# Fitting a minibinder to a mixed hydrophobic and acidic surface

A protein surface that mixes exposed hydrophobic side chains, acidic groups and open backbone poses a chemical problem: a binder must cover the greasy parts without stranding the polar ones away from water. Such a site, formed largely by loops and a helical stretch, occurs on our target, a DUF2846 domain-containing protein from Flavobacteriales.

Target sequence: MKITLKQTITLSLFACTLTLSSCALRTVPSDYASVKLDVIDNNTLGNGKVLIYNGAGILHKMDNTARLNIGLDGKSLGQIRPKEYVIVDLAKGKHEFTVLHIDMVNMRSKHPVEINENTKVIKIEPTITSNKLTVTNMLPEKFDQYIERPEIR

Starting minibinder, 91 residues: NISKEEAIARFKISAYVIALGKLKKIFKDNKDKVKDPKEFKRLLKEDLKELKDLLKKFKSDNPKLIKIAKKILKEANELEKEIDEWYKKLQ

Folding the sequences together gives this model.
């Protein structure tokens, strides 16, 4: 089978895009230390201890587009997958989250957030055209079905 | 020929069509296999609500795109009705 130069270039570009997409789905280590709490509830969270979770809905979970690569203040917060959470210590003041999920295109978004003593829970989720970040200060329903993000990721 | 605003609108319409198609497929492929039909219905309707809200606020100077958005919204409402009827039959 003879392949023209145009077809060779097209196949090479397609292979590169597939490879880049696979790399974008790989885990990225977090630059933030995980906080360990014996009990996780509204009384133990706050005063800098913030629980961040992936609240992806069925649309993105079933299509495997719900992995969130999260940045915070120019550093990596790592990847958070559906029904995973992390707890981190954050200073009071302004912070900026960046969120990436990969769908039909790379869905990137920036979310400025003000952290204060009462900031306890942040929900991050992929949406149809972007991502959404909500400061809920309430744990999700059925939190016992959530797991802490594995350290090996 | 195509403005930046129209390109964004076309992207949104494409995303909405794809999202609806995926929700239809998730429902069709899983409705006979789910362990918890009540939770399955709830999860589908949450994503359908997001889709419908996006379609209701969709704006474009292109009347063809507005017509397509209304068609997608109608189809999303029909899917929600199908899900409700499916769940009712399980009761």
């Amino acid at each position: 089978m003879k392949i023209t130069l145009k077809q060779t270039i097209t196949l090479s570009l397609f292979a590169c895009t597939l490879t880049l997409s696979s790399c974008a789905l790989r885990t990225v280590p977090s630059d933030y230390a995980s906080v360990k709490l014996d009990v996780i509830d509204n009384n133990t969270l706050g005063n800098g201890k913030v629980l961040i979770y992936n609240g992806a809905g069925i649309l993105h979970k079933m299509d495997n587009t719900a992995r969130l690569n999260i940045g915070l203040d120019g550093k990596s917060l790592g990847q958070i997958r559906p029904k995973e959470y992390v707890i981190v210590d954050l200073a009071k003041g302004k912070h900026e989250f960046t969120v990436l999920h990969i769908d039909m295109v790379n869905m990137r978004s920036k979310h400025p957030v003000e952290i204060n003593e009462n900031t306890k829970v942040i929900k991050i989720e992929p949406t149809i055209t972007s991502n959404k970040l909500t400061v809920t200060n309430m744990l999700p329903e059925k939190f016992d079905q959530y797991i802490e993000r594995p350290e090996i990721r | 020929n195509i403005s930046k605003e129209e390109a964004i609108a076309r992207f949104k319409i494409s995303a909405y069509v794809i999202a609806l198609g995926k929700l239809k497929k998730i429902f069709k492929d899983n409705k006979d296999k789910v362990k918890d039909p009540k939770e399955f219905k709830r999860l589908l309707k949450e994503d359908l609500k997001e889709l419908k809200d996006l379609l209701k606020k969709f704006k474009s100077d292109n009347p063809k795109l507005i017509k397509i958005a209304k068609k997608i919204l109608k189809e999303a409402n029909e899917l929600e009705k199908e899900i409700d009827e499916w769940y009712k039959k399980l009761q």

All structures and effects on binding here are computed rather than measured, and reflect how a structure prediction model judges the interface.

The binder meets the target with helices 1 and 2. Each candidate carries a mutation, chosen by a script, in the best binder so far, called the incumbent. A mutation is carried forward only if its candidate surpasses the incumbent.

## Candidate 1: K22V

Binder K22, on helix 1, lies against target L59 and D63 and forms a salt bridge with the latter. Relative to the starting design, K22V is predicted to bind far worse.

The candidate cannot be placed reliably on the target. A plausible reading is that, in this sequence, removing the lysine leaves the acidic patch around target D63 without a positive partner.

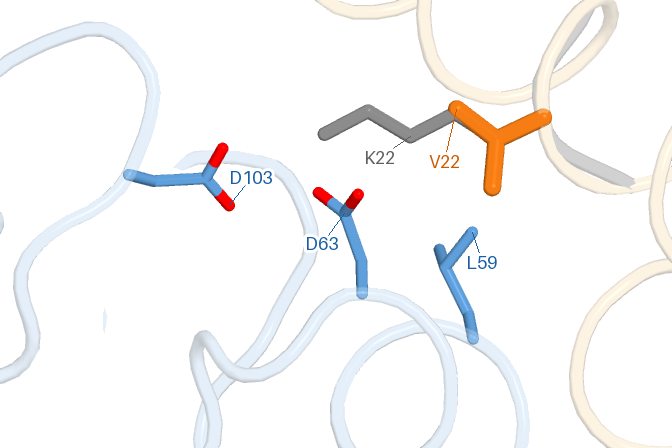
K22V overlaid on the earlier pose, with the old side chain in gray, the new one in orange, and target L59, D63 and D103 in blue. Throughout, dashed lines are the polar contacts of just the one model drawn; the description keeps to bonds found in a majority of the models.

## Candidate 2: E46D

Binder E46, on helix 2, has no lasting contact with the target. With E46D, the modelled association seems to improve, and this candidate becomes the incumbent.

Aspartate keeps the negative charge on a shorter side chain and likewise makes no persistent contact. The contacts do not explain the gain.

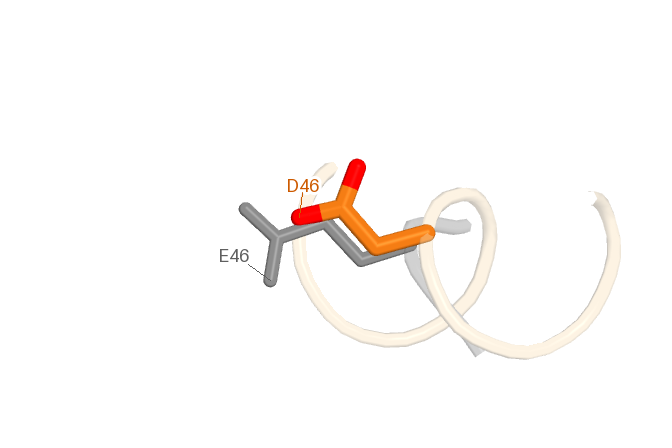
E46D, with no target residue near enough to be drawn.

## Candidate 3: D47E

Binder D47, on helix 2, hydrogen bonds to the backbone of target I58 and L59 and rests against L59. The D47E variant's predicted engagement with the target fades sharply.

No dependable bound arrangement emerges. Since the charge is unchanged, geometry is the likely cause: backbone groups have little freedom to adjust, and an extra methylene may carry the carboxylate past them.

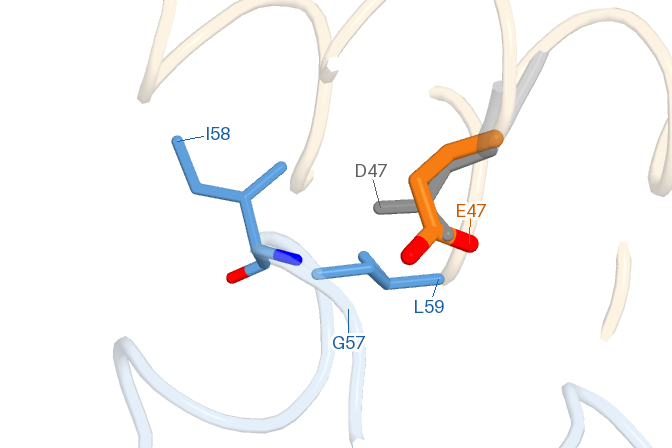
D47E overlaid on the earlier pose beside target G57, I58 and L59.

## Candidate 4: I18K

Binder I18, on helix 1, makes a hydrophobic contact with target M104. The computed assessment places I18K above the incumbent, which now becomes I18K/E46D.

The lysine still touches target M104 and adds a salt bridge to target D103. Binder K22 gives up the bridge it had been making to D103 and gains a hydrogen bond to the backbone of target L59. Lysine probably suits this boundary because its hydrocarbon stem can cover the methionine while its charged tip reaches the aspartate.

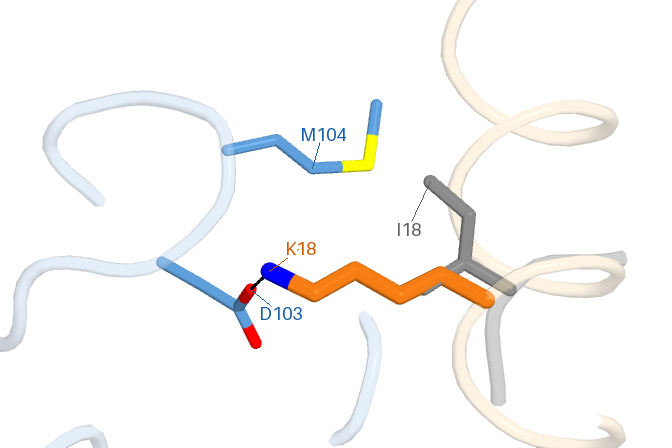
I18K beside target D103 and M104.

## Candidate 5: D47E

D47E returns, now alongside binder K18, with the incumbent's D47 still bonded to the backbone of target I58 and L59. The mutation is expected to weaken the complex greatly.

This time a shifted pose emerges. The glutamate hydrogen bonds to target H60 and the backbone of target I128, and lies against T127 and I128. Binder K22 picks up target D103 and I128, while binder F11 loses target M107 and T129, and binder S14 loses target M104. The new bonds apparently cannot repay the loss of the original anchor and packing.

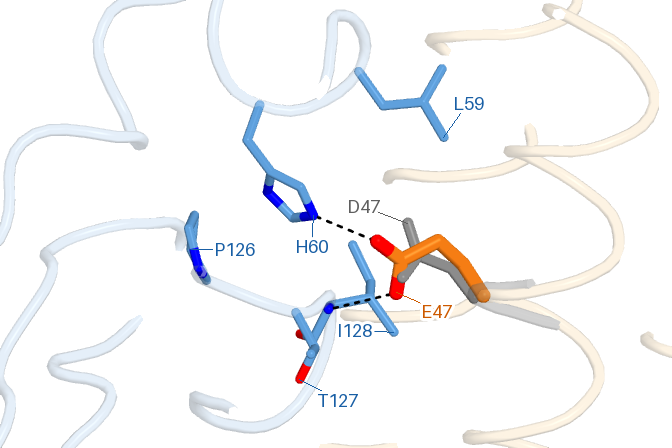
D47E near target L59, H60, T127 and I128, with the old binder overlaid on the new pose.

## Candidate 6: L54Y

Binder L54, on helix 2, is among the residues surrounding target I128. When introduced into this binder, L54Y severely impairs predicted binding.

The tyrosine touches target T127 and I128 and hydrogen bonds to T127. Elsewhere, binder E39 gains a salt bridge to target K142, and binder S14 loses target M104. These contacts do not readily explain so large a decline, though the bulky ring may disturb how the helices sit.

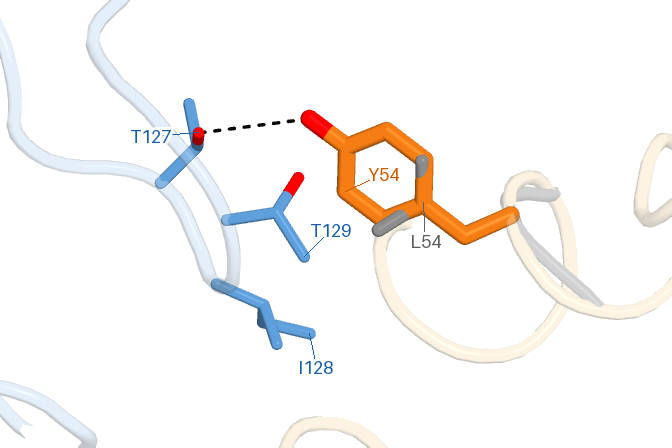
L54Y near target T127, I128 and T129, with the old binder overlaid on the new pose.

## Candidate 7: A19Y

Binder A19, on helix 1, touches both target L59 and target I128. Compared with the incumbent, A19Y is computed to be far worse.

The binder finds no convincing position on the target. Alanine's methyl group probably occupies a narrow space between the two hydrophobic residues, where a tyrosine ring would hold the surfaces apart.

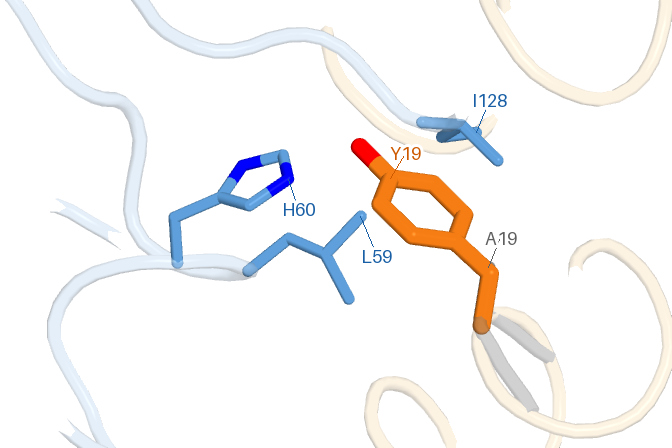
A19Y overlaid on the earlier pose beside target L59, H60 and I128.

## Candidate 8: S14L

Binder S14, on helix 1, lies against target M104. With S14L, the predicted association seems to hold, so the incumbent keeps its serine.

Leucine touches the same methionine and gains no other partner. The position may be peripheral enough that extra hydrophobic surface adds little.

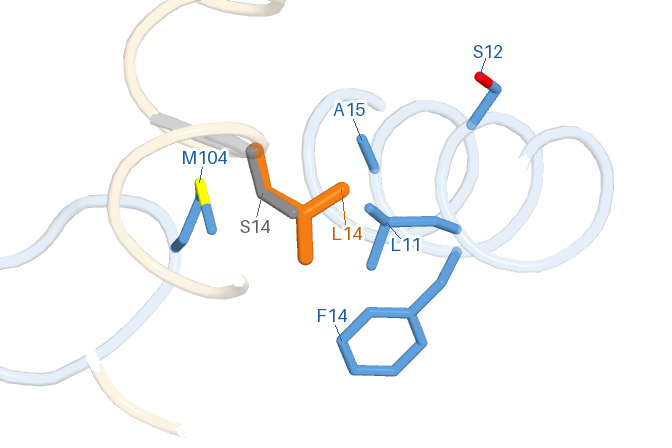
S14L near target M104, L11, S12, F14 and A15, with the old binder overlaid on the new pose.

## Candidate 9: F11R

Binder F11, on helix 1, covers target M104, V105, M107 and T129. The F11R variant's engagement with the target is predicted to fall steeply.

Arginine keeps no stable contact, and binder K22 loses its hydrogen bond to the backbone of target L59. This largely nonpolar patch presumably rewards an aromatic ring and offers little compensation for taking a charged group out of water.

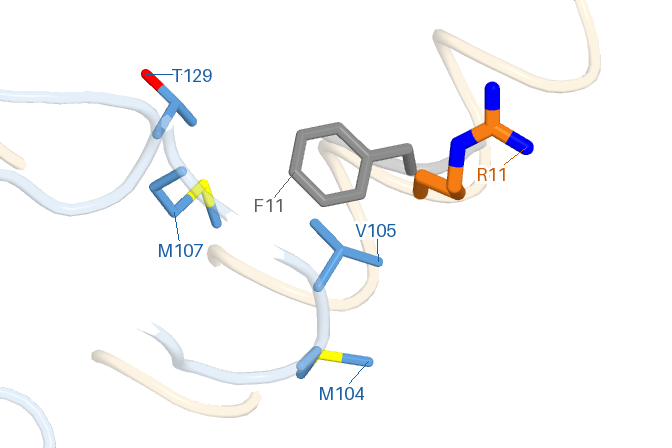
F11R beside target M104, V105, M107 and T129.

## Candidate 10: K22V

K22V is now made in the I18K/E46D background. Here binder K22 rests on target L59, hydrogen bonds to its backbone and pairs with target D63. The calculation places K22V above the incumbent, which becomes I18K/K22V/E46D.

Valine sits against target L59 and D63, although binder A19 loses touch with L59. Binder K18 now forms a salt bridge to target D63 as well as D103. This probably explains the contrast with candidate 1: once another lysine can serve the acidic patch, position 22 is free to supply packing alone. The effect of a mutation depends on the sequence around it.

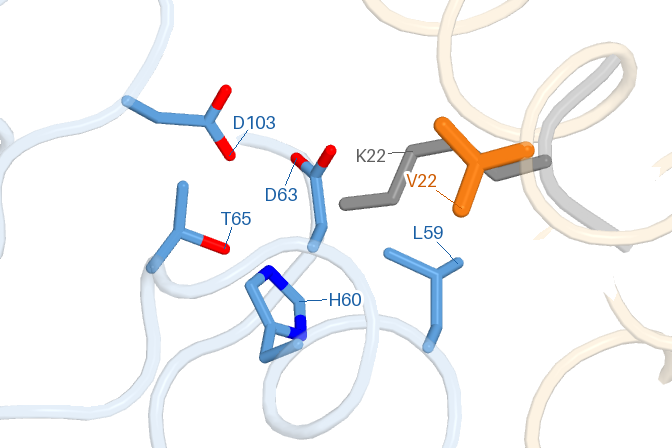
K22V beside target L59, H60, D63, T65 and D103.

## Candidate 11: A15L

Binder A15, on helix 1, only grazes target M104, I128 and T129. A15L is expected to leave the complex essentially unchanged, and it is not carried forward.

Leucine settles against target M104, M107 and T129, but binder F11 loses M107 and T129. The larger residue appears to take over its neighbor's surface for little net gain.

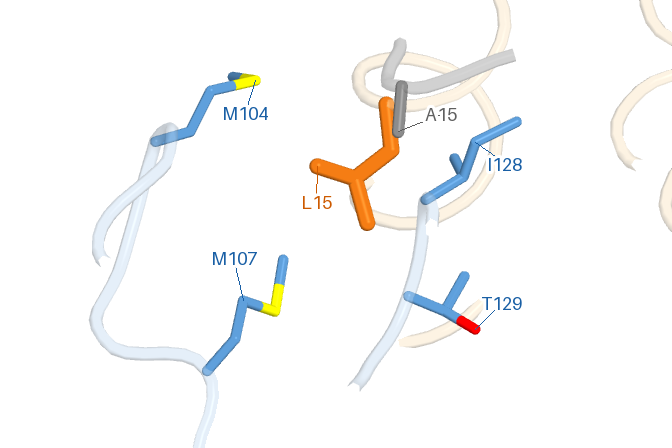
A15L beside target M104, M107, I128 and T129.

## Candidate 12: L51W

Binder L51, on helix 2, presses against target I128. Introducing L51W greatly impairs modelled binding.

Tryptophan still reaches I128, but binder E50 loses its contact with target T127 and its hydrogen bond to the I128 backbone. Binder V22 also parts from target L59. The large indole probably acts as a wedge, preserving its own contact at the expense of others.

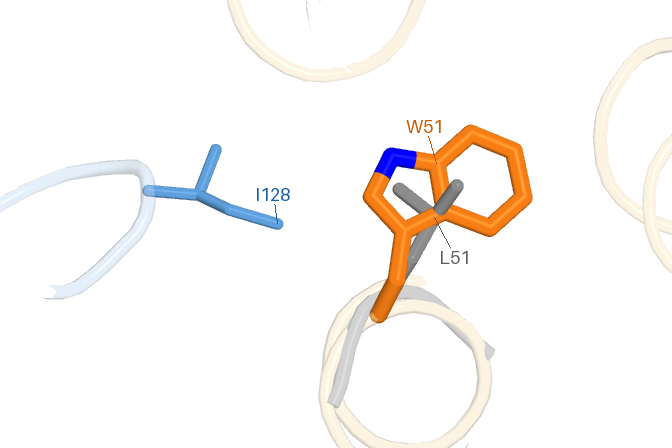
L51W near target I128, with the old binder overlaid on the new pose.

## Candidate 13: E50K

Binder E50, on helix 2, lies along target T127 and I128 and hydrogen bonds to the backbone of I128. Set against the incumbent, E50K is predicted to be far worse.

Its placement on the target is too uncertain to describe. A carboxylate can accept a hydrogen bond from a backbone amide, whereas lysine's ammonium group cannot, so the charge reversal likely removes an anchor.

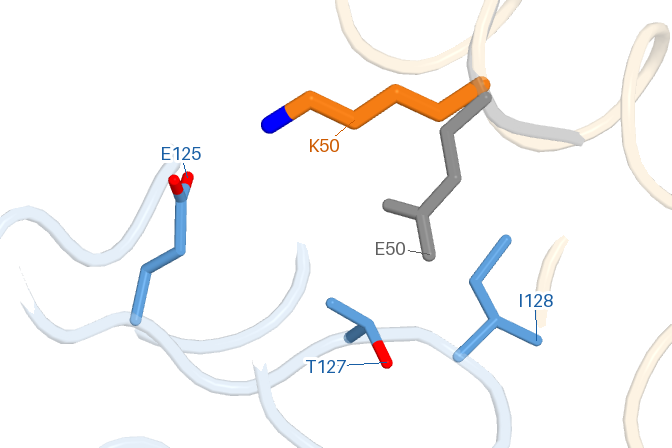
E50K overlaid on the earlier pose beside target E125, T127 and I128.

## Candidate 14: L43E

Binder L43, on helix 2, touches target I58. With L43E, the computed association seems to stay level, and the incumbent stands.

Glutamate keeps the contact with I58 and adds a salt bridge to target K61. That pairing may roughly offset the loss of leucine's hydrophobic surface and the cost of partly desolvating a charge.

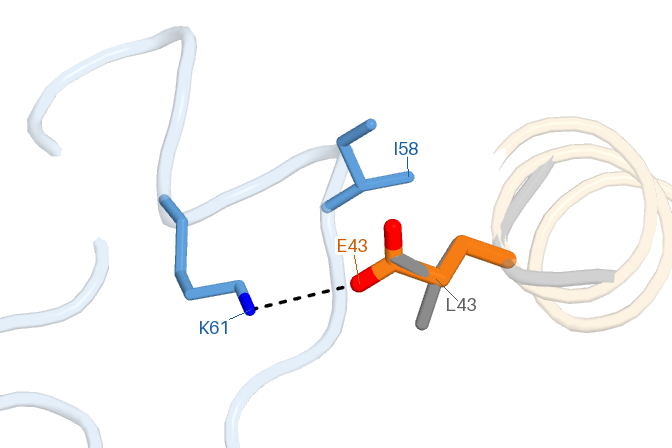
L43E near target I58 and K61, with the old binder overlaid on the new pose.

## Candidate 15: L23E

Binder L23, on helix 1, rests on target L59. The L23E variant's modelled engagement with the target weakens drastically.

Glutamate still touches L59 but, unlike glutamate at position 43, finds no positive partner on the target. Binder D47 loses its hydrogen bond to the backbone of target I58, binder V22 loses target D63, and binder F11 trades target T129 for M104. An unpaired charge against a leucine is probably costly and may also repel the nearby D47 carboxylate.

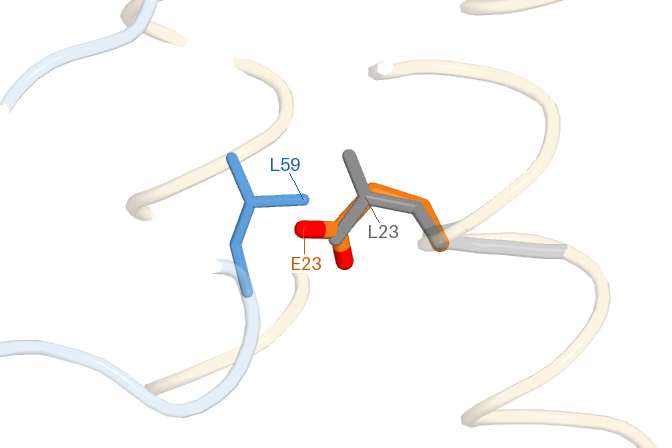
L23E near target L59, with the old binder overlaid on the new pose.

## Candidate 16: I26M

Binder I26, on helix 1, fits against target I58 and M62. The prediction places I26M far below the incumbent.

Methionine keeps both partners and adds target L59. Binder A19 also regains L59, while binder V22 loses target D63. These changes do not account for the size of the decline. The stiffer, branched isoleucine may simply fit better than a flexible chain.

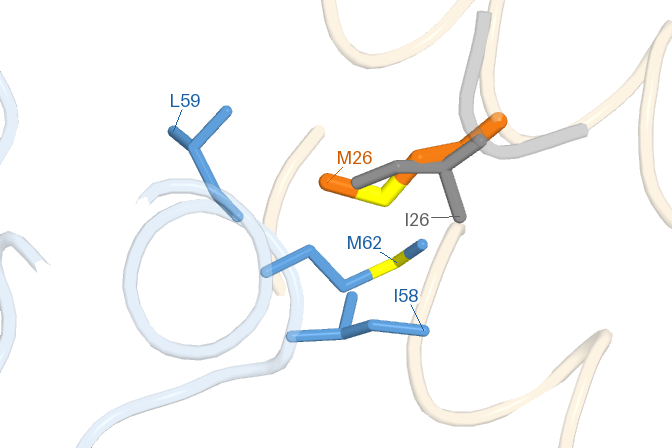
I26M beside target I58, L59 and M62.

## Candidate 17: L51P

Binder L51, which contacts target I128, is now replaced by proline. L51P is expected to weaken the complex.

Proline retains the contact with I128, but binder L54 loses it, and binder D47 gains a contact with target G57. Lacking an amide hydrogen, proline probably distorts helix 2. Together with L51W, this suggests that the position needs both moderate size and a regular helical backbone.

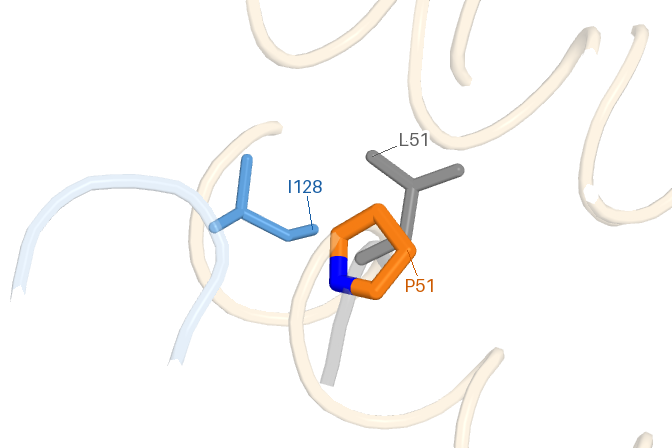
L51P beside target I128.

## Candidate 18: A15M

Binder A15 makes only glancing contact with target M104, I128 and T129. When introduced into this binder, A15M has no appreciable effect on predicted binding, so alanine stays.

Methionine reaches target D103, M104, M107 and T129, while binder F11 loses T129. As with leucine here, there seems to be room for a larger residue, but its coverage partly duplicates that of F11.

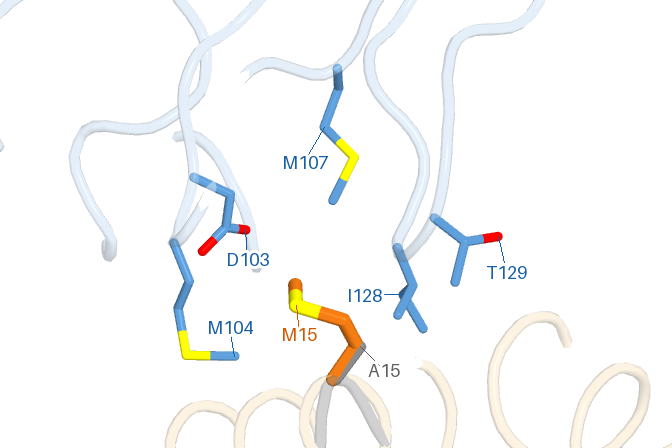
A15M near target D103, M104, M107, I128 and T129, with the old binder overlaid on the new pose.

## The final design

The best design overall is candidate 10, I18K/K22V/E46D. It is predicted to bind far better than the starting design, and its interface is modelled with confidence.

Final sequence: NISKEEAIARFKISAYVKALGVLKKIFKDNKDKVKDPKEFKRLLKDDLKELKDLLKKFKSDNPKLIKIAKKILKEANELEKEIDEWYKKLQ

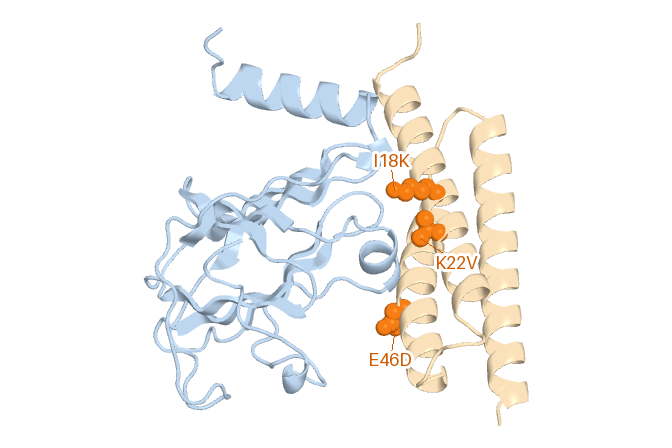
The final complex, with the target in pale blue, the binder in pale orange, and the side chains changed by I18K/K22V/E46D as orange spheres.

## What this target wants from a binder

The predictions favor closely fitted hydrophobic coverage. Binder F11 supplies an aromatic ring for target V105, M107 and T129. Binder V22, L23, I26, F40 and L43 cover the helical patch of target I58, L59 and M62, while binder Y16, A19, L51 and L54 surround target I128. Among the residues compared, the preferences are alanine at 19, isoleucine at 26, and leucine at 23, 51 and 54. Binder Y16 and F40 remain untested.

They also favor precise polar partners: aspartate at binder position 47 for the backbone of target I58 and L59, glutamate at 50 for the backbone of target I128, and lysine at 18 for target D63 and D103. Valine at 22 is favored only in the background containing that lysine. Aspartate at 46 is preferred for no evident structural reason, and binder positions 14, 15 and 43 tolerate the substitutions tried without benefit.

The predictions argue against charge at binder positions 11 and 23, large rings at 19, 51 and 54, proline at 51, methionine at 26, a longer acid at 47, a positive charge at 50, and leaving the target's acidic patch without a lysine to pair with.